The target is a WYL domain-containing protein from an unclassified Nitrosospira: MFETIKQKNRTGPVPRRTDLETTLCEAIRSKTRIRLHYKNEGHFRTFEPYIIYESAGRILVAGVQIKDDSRTLSTSGWREFEVDWVNTILRIRETFRPDPEFSPFKAKFGTNVICVVDRI

The starting binder is an antibody Fv: VH: QVQLVQSGPEVKKPGTSMKISCKASGFTFGDYDMQWVRQARGQRLEWIGWISRDGDETNYAQKFQERVTITRDMSTSTAYMELSSLRSEDTAVYYCAAENYLYNSADYWGQGTLVTVSS VL: DIQMTQSPSSLSASVGDRVTITCRASQSITVNLNWYQQKPGRAPKLLIYAANSLQSGVPSRFSGSGSGTDFTLTISSLQPEDFATYYCQQAYSFSLTFGQGTKLEIK

Backbone model:
């Protein structure tokens, strides 16, 4: 009941978390790893952010997760996070080399790219 | 037992150089960035610079940029800081610290090395 | 560089008092804020990392809060061994900075 109301389609403007977008864009431009808390999780994920884009009225950040601190097994791979569900960002001074197979021109990103990693 | 052990005190003349060693034991050296901080008598902590955990990158505070070199030797688990063109205002206690790369927190500190610069 | 401003510069307090020290950053540092304690003639000691996480071996009377630009260190019931100088440090940028310190003295 209450959960389905949260997940209904939006019909109005999305309140943007421009503070988080700015922090994520800084990390994208500098190719810097971050650690984040997502939703109500009580642990960090280590993440390499590649792109922020809008899809269906939501702002998404996509990139490579390196580690989920809640798990003992490797949990690396591509992930997407809804920016307004990101609670905490801890920036770390680790850089990454973007995956050469990454393409910002895939259909899922559309024309509403807010910030994207430079390939060089 | 976690330790960062720094080389002993030095007395130096203006215009010379000094180099401090910082030997780590009891933890995985390659998981830590190494930073250097100094403190003159009765003064605040002053950040000098750091070297990344793999040794590939350094960053120095602007005021030290032309005079400081920070290095590390992974085979001996030792970090070094060299400061050239010494002046009397460089008289301070110099600390090394091991920074946890997952939190950017200085978990471990050396005992400090007093460097006195006098003519 | 990101400027870190601590307040107050010094304070006097009695054993058992609740003590609050603040730290303000000149720009957002998210939660990349550490607190250190330093006693005279000794190296600093990490108390709090990531704004609110207690370092192993640090008494639970120490706590941290804040995010963005405004941060607080609290000692809930001051003990004799807590008289020291306290420093905040931002670790957000590649160029780290310390606050100027807060000297906590016995009254």
């Amino acid at each position: 009941m209450f959960e389905t109301i949260k997940q209904k389609n939006r019909t109005g403007p999305v309140p943007r978390r421009t503070d988080l977008e700015t922090t994520l864009c800084e990390a994208i431009r500098s190719k810097t790893r971050i650690r984040l808390h997502y939703k109500n999780e009580g642990h960090f994920r280590t993440f390499e952010p590649y792109i922020i884009y809008e899809s269906a009225g939501r702002i998404l950040v996509a990139g490579v997760q390196i580690k989920d601190d809640s798990r003992t097994l490797s949990t690396s791979g591509w992930r997407e996070f809804e920016v307004d569900w990101v609670n905490t960002i801890l920036r770390i001074r680790e850089t990454f080399r973007p995956d050469p197979e990454f393409s910002p021109f895939k259909a899922k990103f559309g024309t509403n790219v807010i910030c994207v990693v430079d390939r060089i | 037992q976690v330790q960062l052990v720094q080389s002993g005190p030095e007395v130096k003349k203006p215009g010379t150089s000094m180099k401090i060693s910082c030997k780590a034991s009891g933890f995985t050296f390659g998981d830590y960035d190494m930073q250097w901080v100094r403190q003159a008598r009765g003064q605040r902590l002053e950040w000098i610079g750091w070297i990344s955990r793999d040794g590939d990158e350094t960053n120095y505070a602007q005021k030290f940029q032309e005079r400081v070199t920070i290095t590390r030797d992974m085979s001996t688990s030792t970090a070094y800081m060299e400061l050239s063109s010494l002046r009397s205002e460089d008289t301070a206690v110099y600390y090394c610290a091991a920074e946890n790369y997952l939190y950017n927190s200085a978990d471990y500190w050396g005992q400090g090395t007093l460097v006195t610069v006098s003519s | 560089d990101i400027q870190m401003t601590q307040s107050p510069s010094s304070l006097s307090a009695s054993v058992g008092d609740r003590v609050t020290i603040t730290c303000r950053a000149s720009q957002s540092i998210t939660v990349n804020l550490n607190w250190y304690q330093q006693k005279p003639g000794r190296a600093p000691k990490l108390l709090i990392y990531a704004a609110n996480s207690l370092q192993s071996g640090v008494p639970s009377r120490f706590s941290g809060s804040g995010s963005g630009t405004d941060f607080t260190l609290t000692i809930s019931s001051l003990q004799p061994e807590d008289f020291a100088t306290y420093y905040c440090q931002q670790a957000y940028s590649f160029s780290l900075t310390f606050g100027q310190g807060t000297k906590l003295e016995i009254k």

Numbering is sequential along each chain, and binder residues are marked heavy or light. The starting antibody covers target residues T88 to E94, a strand and the loop after it, with R35 and F44 on one side and the helix bearing T23 and E26 on the other.

Every structure and effect on binding here is a model's prediction, not a measurement. Each candidate is built from and compared with the reference, the best design so far.

## Candidate 1

What happens with heavy N104Q in CDR-H3 and light V31I in CDR-L1?

Result: The pair scores above the starting design and becomes the reference. Heavy Q104 trades a hydrogen bond to the target's R91 backbone for one to R93, and also rests against I92. The larger light I31 keeps target T88 and L90 while reaching F44 and I89. Either substitution could account for the gain.

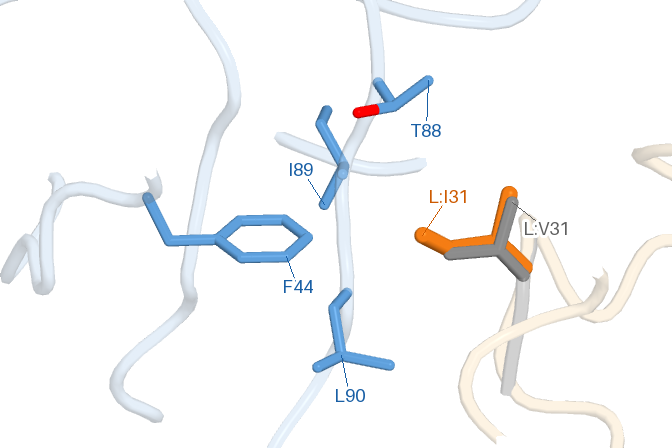
Light V31I beside target F44, T88, I89 and L90, with the old side chain gray, the new one orange and the target blue. The close-ups each come from a single predicted structure, whose polar contacts are dashed; the description keeps to bonds found in a majority of the models.

## Candidate 2

How does heavy L102K in CDR-H3 fare with light A50K in CDR-L2 and light A91V and Y92E in CDR-L3?

Result: It scores far below the reference, in a different pose. Heavy L102's hold on target R35 is lost, and neither lysine finds a steady partner. Light V91 only grazes the target. Light E92 abandons target E26, pairing with R35 but lying near the like-charged E94. No single cause can be separated out.

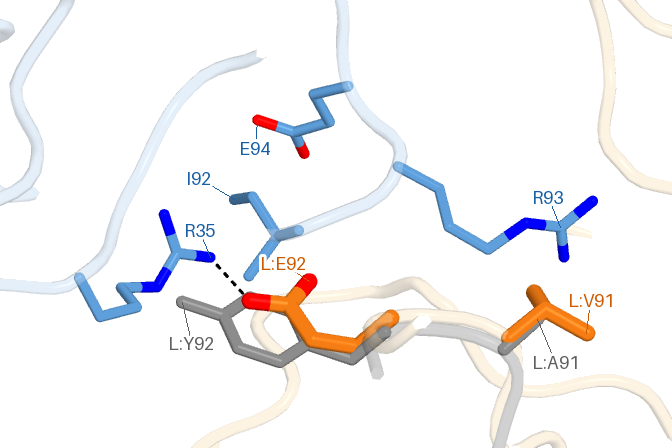
Light Y92E and A91V near target R35, I92, R93 and E94, with the old binder laid onto the new pose.

## Candidate 3

What does the charge reversal heavy E57R do in CDR-H2?

Result: The predicted effect is strongly positive, and this becomes the reference. The glutamate had no steady contact, whereas the arginine hydrogen-bonds to the target's R93 backbone. Its length probably supplies the reach, and its positive charge may suit the nearby target E94.

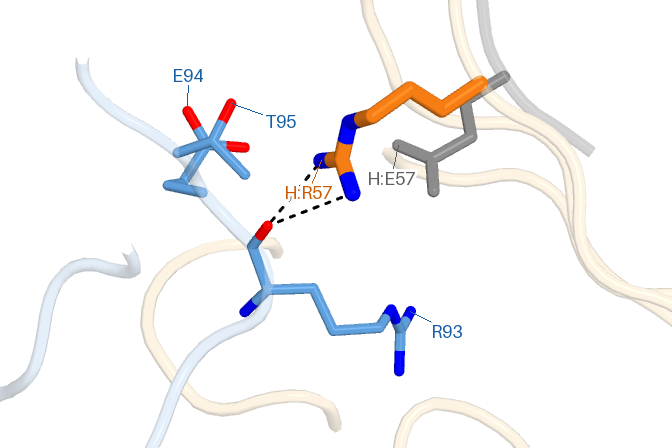
Heavy E57R with target R93, E94 and T95.

## Candidate 4

What follows from heavy D33T in CDR-H1?

Result: The candidate scores about level with the reference, which stays. The aspartate formed a salt bridge with target R93 but sat close to the negative E94; threonine merely brushes R93. Losing an attraction and a repulsion together may cancel out.

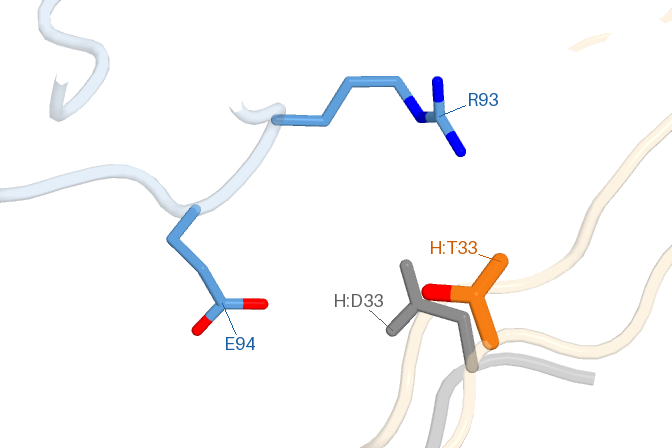
Heavy D33T with target R93 and E94.

## Candidate 5

How does heavy D31E, also in CDR-H1, compare?

Result: Predicted binding is essentially unchanged, and the substitution is not kept. Neither acid makes steady contact with the target. Heavy Y103 picks up packing against target L90, without evident benefit.

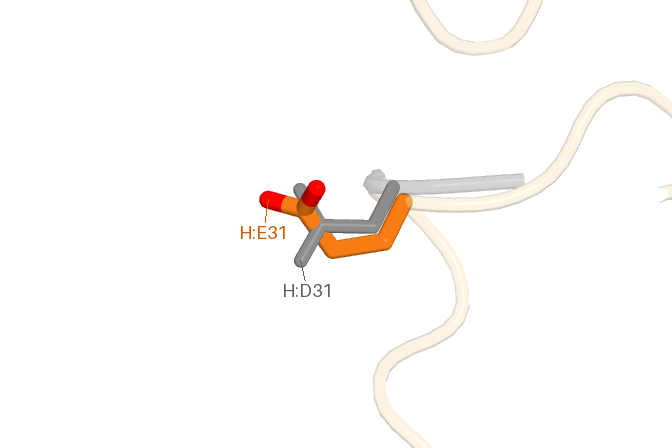
Heavy D31E, with no target residue close enough to draw.

## Candidate 6

What comes of heavy R57Y together with light N32Q in CDR-L1 and light Y92W and L96I in CDR-L3?

Result: The combination underperforms badly in silico. The hydrogen bonds from heavy R57 to target R93 and from light Y92 to target E26 disappear, and heavy Y103 lets go of target R35 and F44. Light Q32 keeps its bond to the target's R91 backbone. New packing, light W92 on target T23 and light I96 on target R93, apparently cannot compensate.

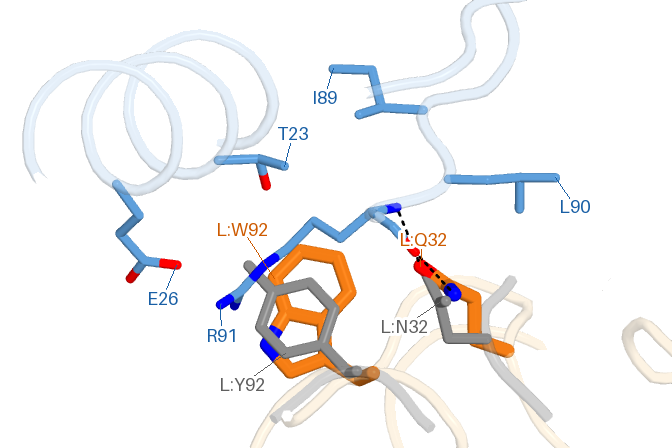
Light N32Q and Y92W with target T23, E26, I89, L90 and R91.

## Candidate 7

What if heavy Q104G removes a CDR-H3 side chain?

Result: This candidate is predicted to bind far more weakly. Glycine gives up the glutamine's packing against target I92 and R93, and heavy R57 shifts its hydrogen bond from target R93 to T95. The glutamine probably fills space that steadies this part of the interface.

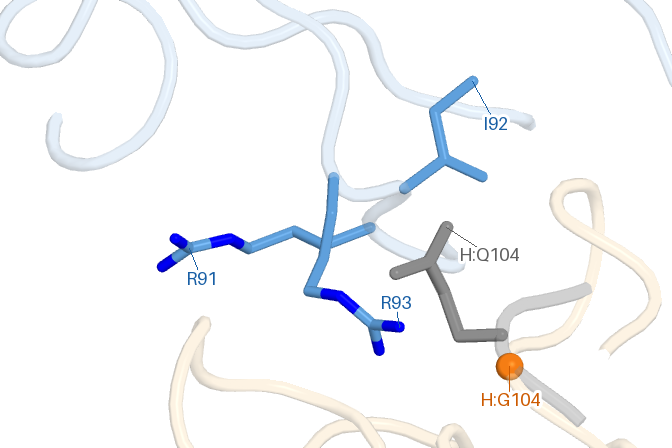
Heavy Q104G with target R91, I92 and R93.

## Candidate 8

How does light Y92Q fare in CDR-L3?

Result: It scores far below the reference. Glutamine still lies against target R91, but hydrogen-bonds to T23 in place of E26. Heavy Y103 and light I31 both lose target F44, suggesting that the tyrosine helps position the wider interface.

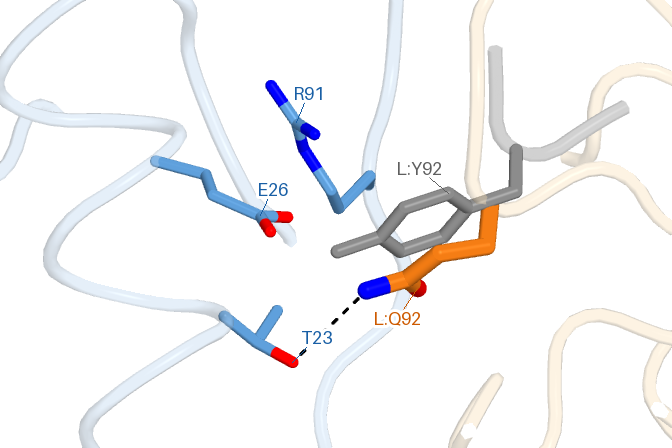
Light Y92Q with target T23, E26 and R91.

## Candidate 9

What do heavy Q104P and light N32P do together?

Result: The predicted effect is strongly negative, and the model cannot place the antibody reliably. Heavy Q104 had packed against target I92 and R93, while light N32 bonded to the target's R91 backbone. Proline cannot donate a hydrogen bond and may distort either loop.

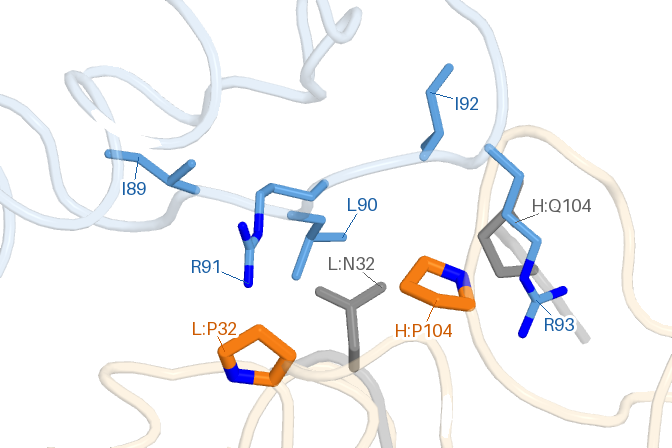
Light N32P and heavy Q104P with target I89 through R93.

## Candidate 10

What happens with light Y92N?

Result: The candidate falls far below the reference in silico. Asparagine loses the bond to target E26 and hardly reaches R91. It is probably too short to cover both as tyrosine does.

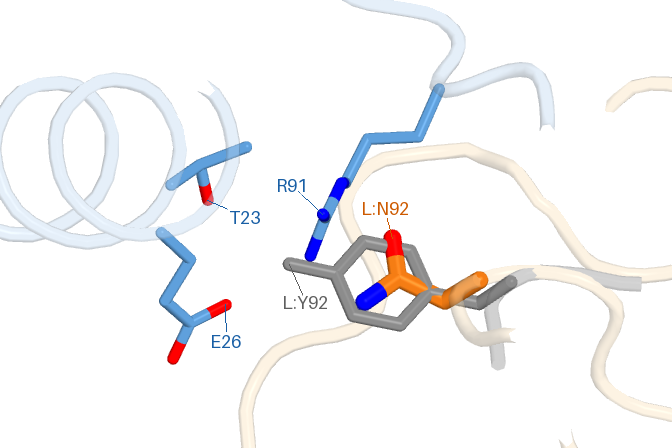
Light Y92N with target T23, E26 and R91.

## Candidate 11

How does an acid, light Y92D, do at that position?

Result: Predicted binding is much weaker. Aspartate forms a salt bridge with target R91, but the E26 bond is gone and light T30 leaves target T23. A charge pair seems a poor replacement for the ring and its hydroxyl.

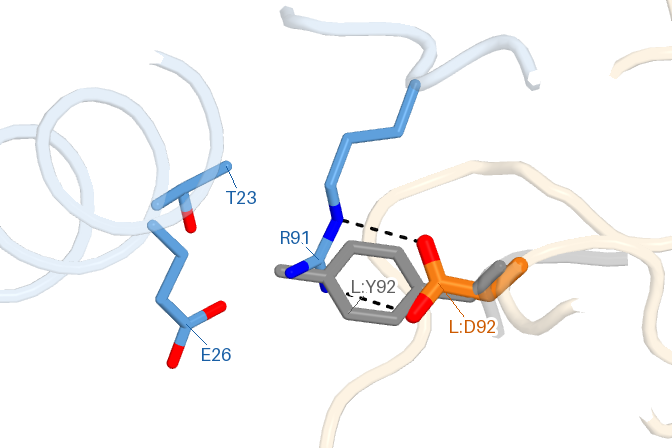
Light Y92D with target T23, E26 and R91.

## Candidate 12

What about heavy G30S and D33T in CDR-H1 with light A91T and S93G in CDR-L3?

Result: This set outperforms the reference in silico and replaces it, with all four substitutions carried forward. Heavy S30 has no steady contact, and the other three only skim target R93 or R91, with heavy T33 again giving up the salt bridge. Elsewhere, heavy Q104 gains hydrogen bonds to the target's R91 and R93 backbone, and light Y92 gains one to target T23. The benefit may therefore be indirect; heavy D33T alone was neutral.

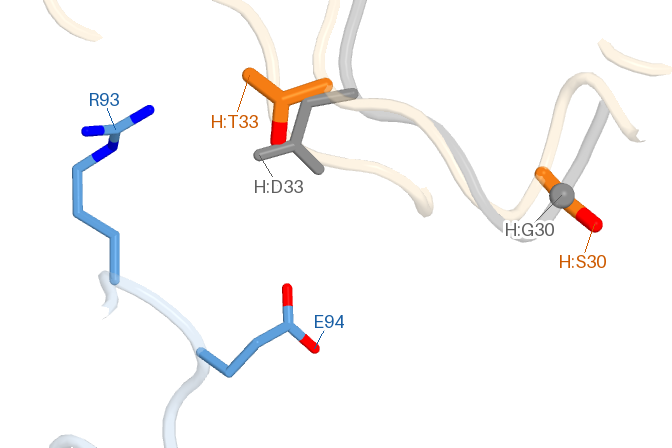
Heavy D33T and G30S with target R93 and E94.

## Candidate 13

How do heavy L102E and Y103H in CDR-H3 combine with light N32P and, in CDR-L3, light F94Y?

Result: They score far below the reference, and no dependable pose emerges. The original heavy residues held target R35 and F44, light N32 held target L90 and R91, and light F94 lay against target S30, T32 and R93. With so much of the interface altered, the cause is unresolved.

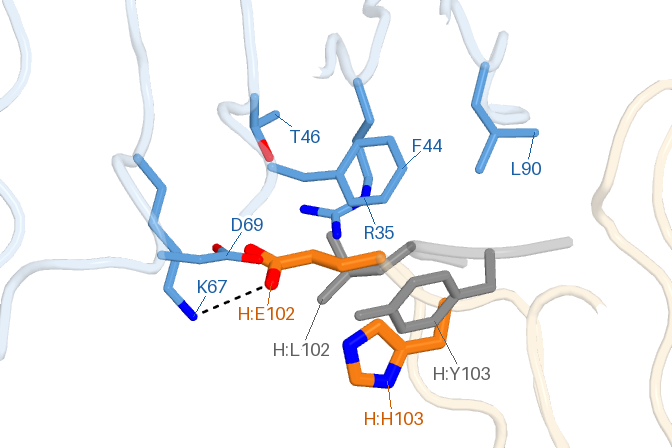
Heavy L102E and Y103H with target R35, F44, T46, K67, D69 and L90.

## Candidate 14

What does light L96H do in CDR-L3?

Result: It underperforms the reference in silico. Leucine only grazed target R93, whereas histidine packs against it and forms a hydrogen bond. However, light F94 comes away from target S30 and T32, so the new contact may cost more than it adds.

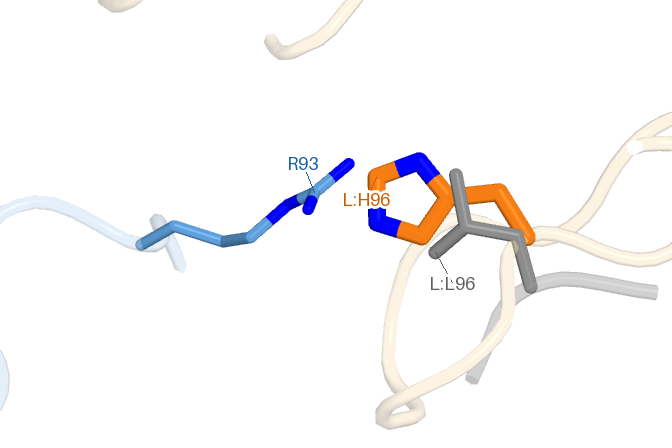
Light L96H with target R93.

## Candidate 15

What follows from heavy R57E and Q104N with light I31N and N32E?

Result: The predicted effect is strongly negative, leaving the pose uncertain. The heavy substitutions restore starting residues where arginine and glutamine bonded to the target backbone. The light ones put a polar group where isoleucine met target F44 and L90, and an acid where asparagine bonded to the target's R91 backbone. Any of these could contribute.

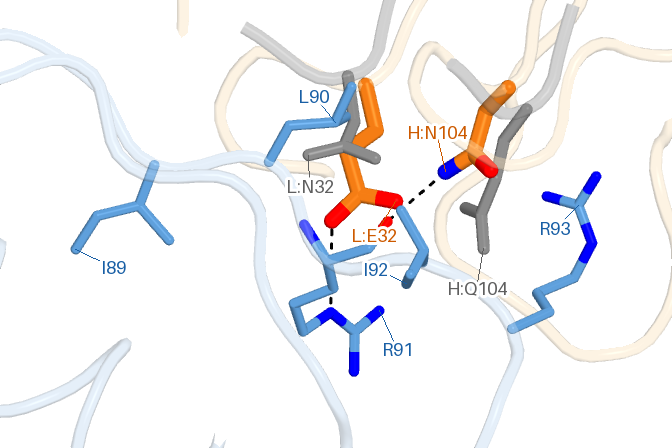
Heavy Q104N and light N32E with target I89 through R93.

## Candidate 16

What happens when heavy S30G and light I31V restore two starting residues?

Result: The candidate scores on a par with the reference, which is retained. Heavy position 30 has no steady contact either way. Light V31 keeps target T88 and L90 but loses F44 and I89, suggesting that isoleucine's extra reach matters little here.

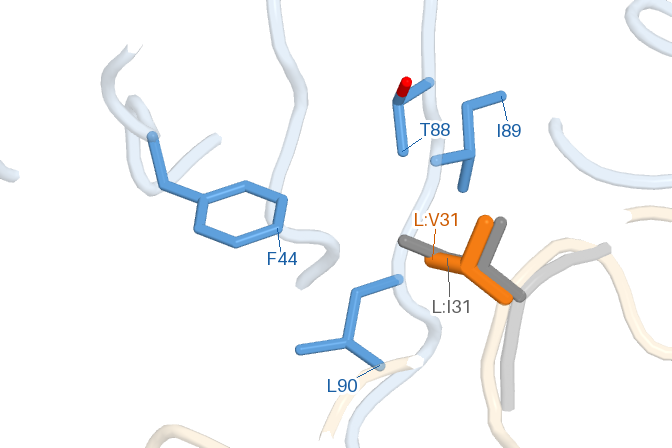
Light I31V with target F44, T88, I89 and L90.

## Candidate 17

How do heavy W50E and R53Y in CDR-H2 fare with heavy Y103N and light F94R?

Result: Binding is predicted to be far weaker. Heavy E50 replaces ring packing on target R93 with a salt bridge, while heavy Y53 makes the opposite exchange at target E94. Heavy N103 loses target R35 and F44, and light R94 finds no steady partner. The loss of three aromatic contacts is a plausible cause, though none is tested alone.

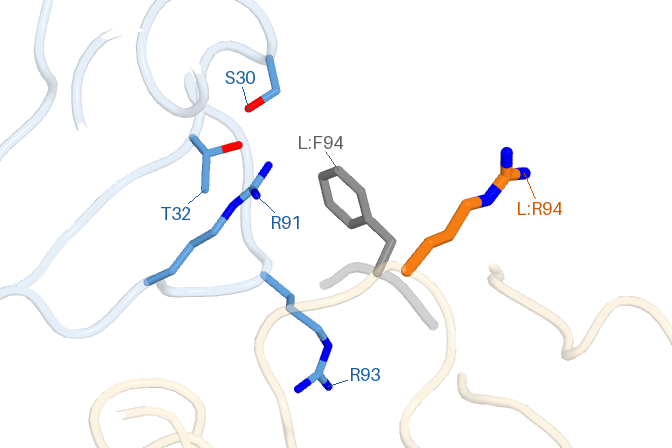
Light F94R with target S30, T32, R91 and R93.

## What the predictions favor

The best design is candidate 12, which scores far above the start and has a confidently predicted interface: VH: QVQLVQSGPEVKKPGTSMKISCKASGFTFSDYTMQWVRQARGQRLEWIGWISRDGDRTNYAQKFQERVTITRDMSTSTAYMELSSLRSEDTAVYYCAAENYLYQSADYWGQGTLVTVSS VL: DIQMTQSPSSLSASVGDRVTITCRASQSITINLNWYQQKPGRAPKLLIYAANSLQSGVPSRFSGSGSGTDFTLTISSLQPEDFATYYCQQTYGFSLTFGQGTKLEIK

It carries heavy G30S, D33T, E57R and N104Q, and light V31I, A91T and S93G.

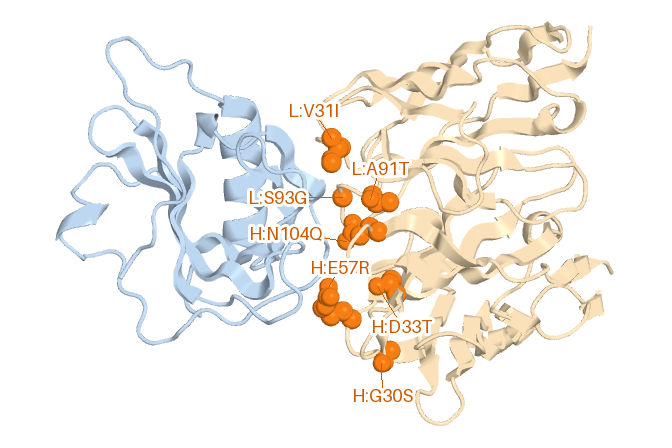
The final complex, with the target pale blue, the binder pale orange and side chains that differ from the start as orange spheres.

The predictions favor long hydrogen-bond donors reaching the target's R91 to R93 backbone: arginine at heavy 57 and glutamine at heavy 104. They also favor tyrosine at light 92, linking target E26 and R91. Single substitutions support all three positions.

Other features are retained throughout the winning designs but are not tested singly. Heavy W50 and light F94 put aromatic rings against target R93, while heavy E99 and R53 pair with target R93 and E94. Heavy L102 and Y103 cover target R35 and F44, and light N32 bonds to the target's R91 backbone. Light 31 accepts either valine or isoleucine against target L90.

The predictions argue against small polar or acidic residues at light 92, glycine at heavy 104 and histidine at light 96, and less directly against proline at light 32 or heavy 104. On this target, a new salt bridge or hydrogen bond is not predicted to help if it displaces well-placed aromatic packing.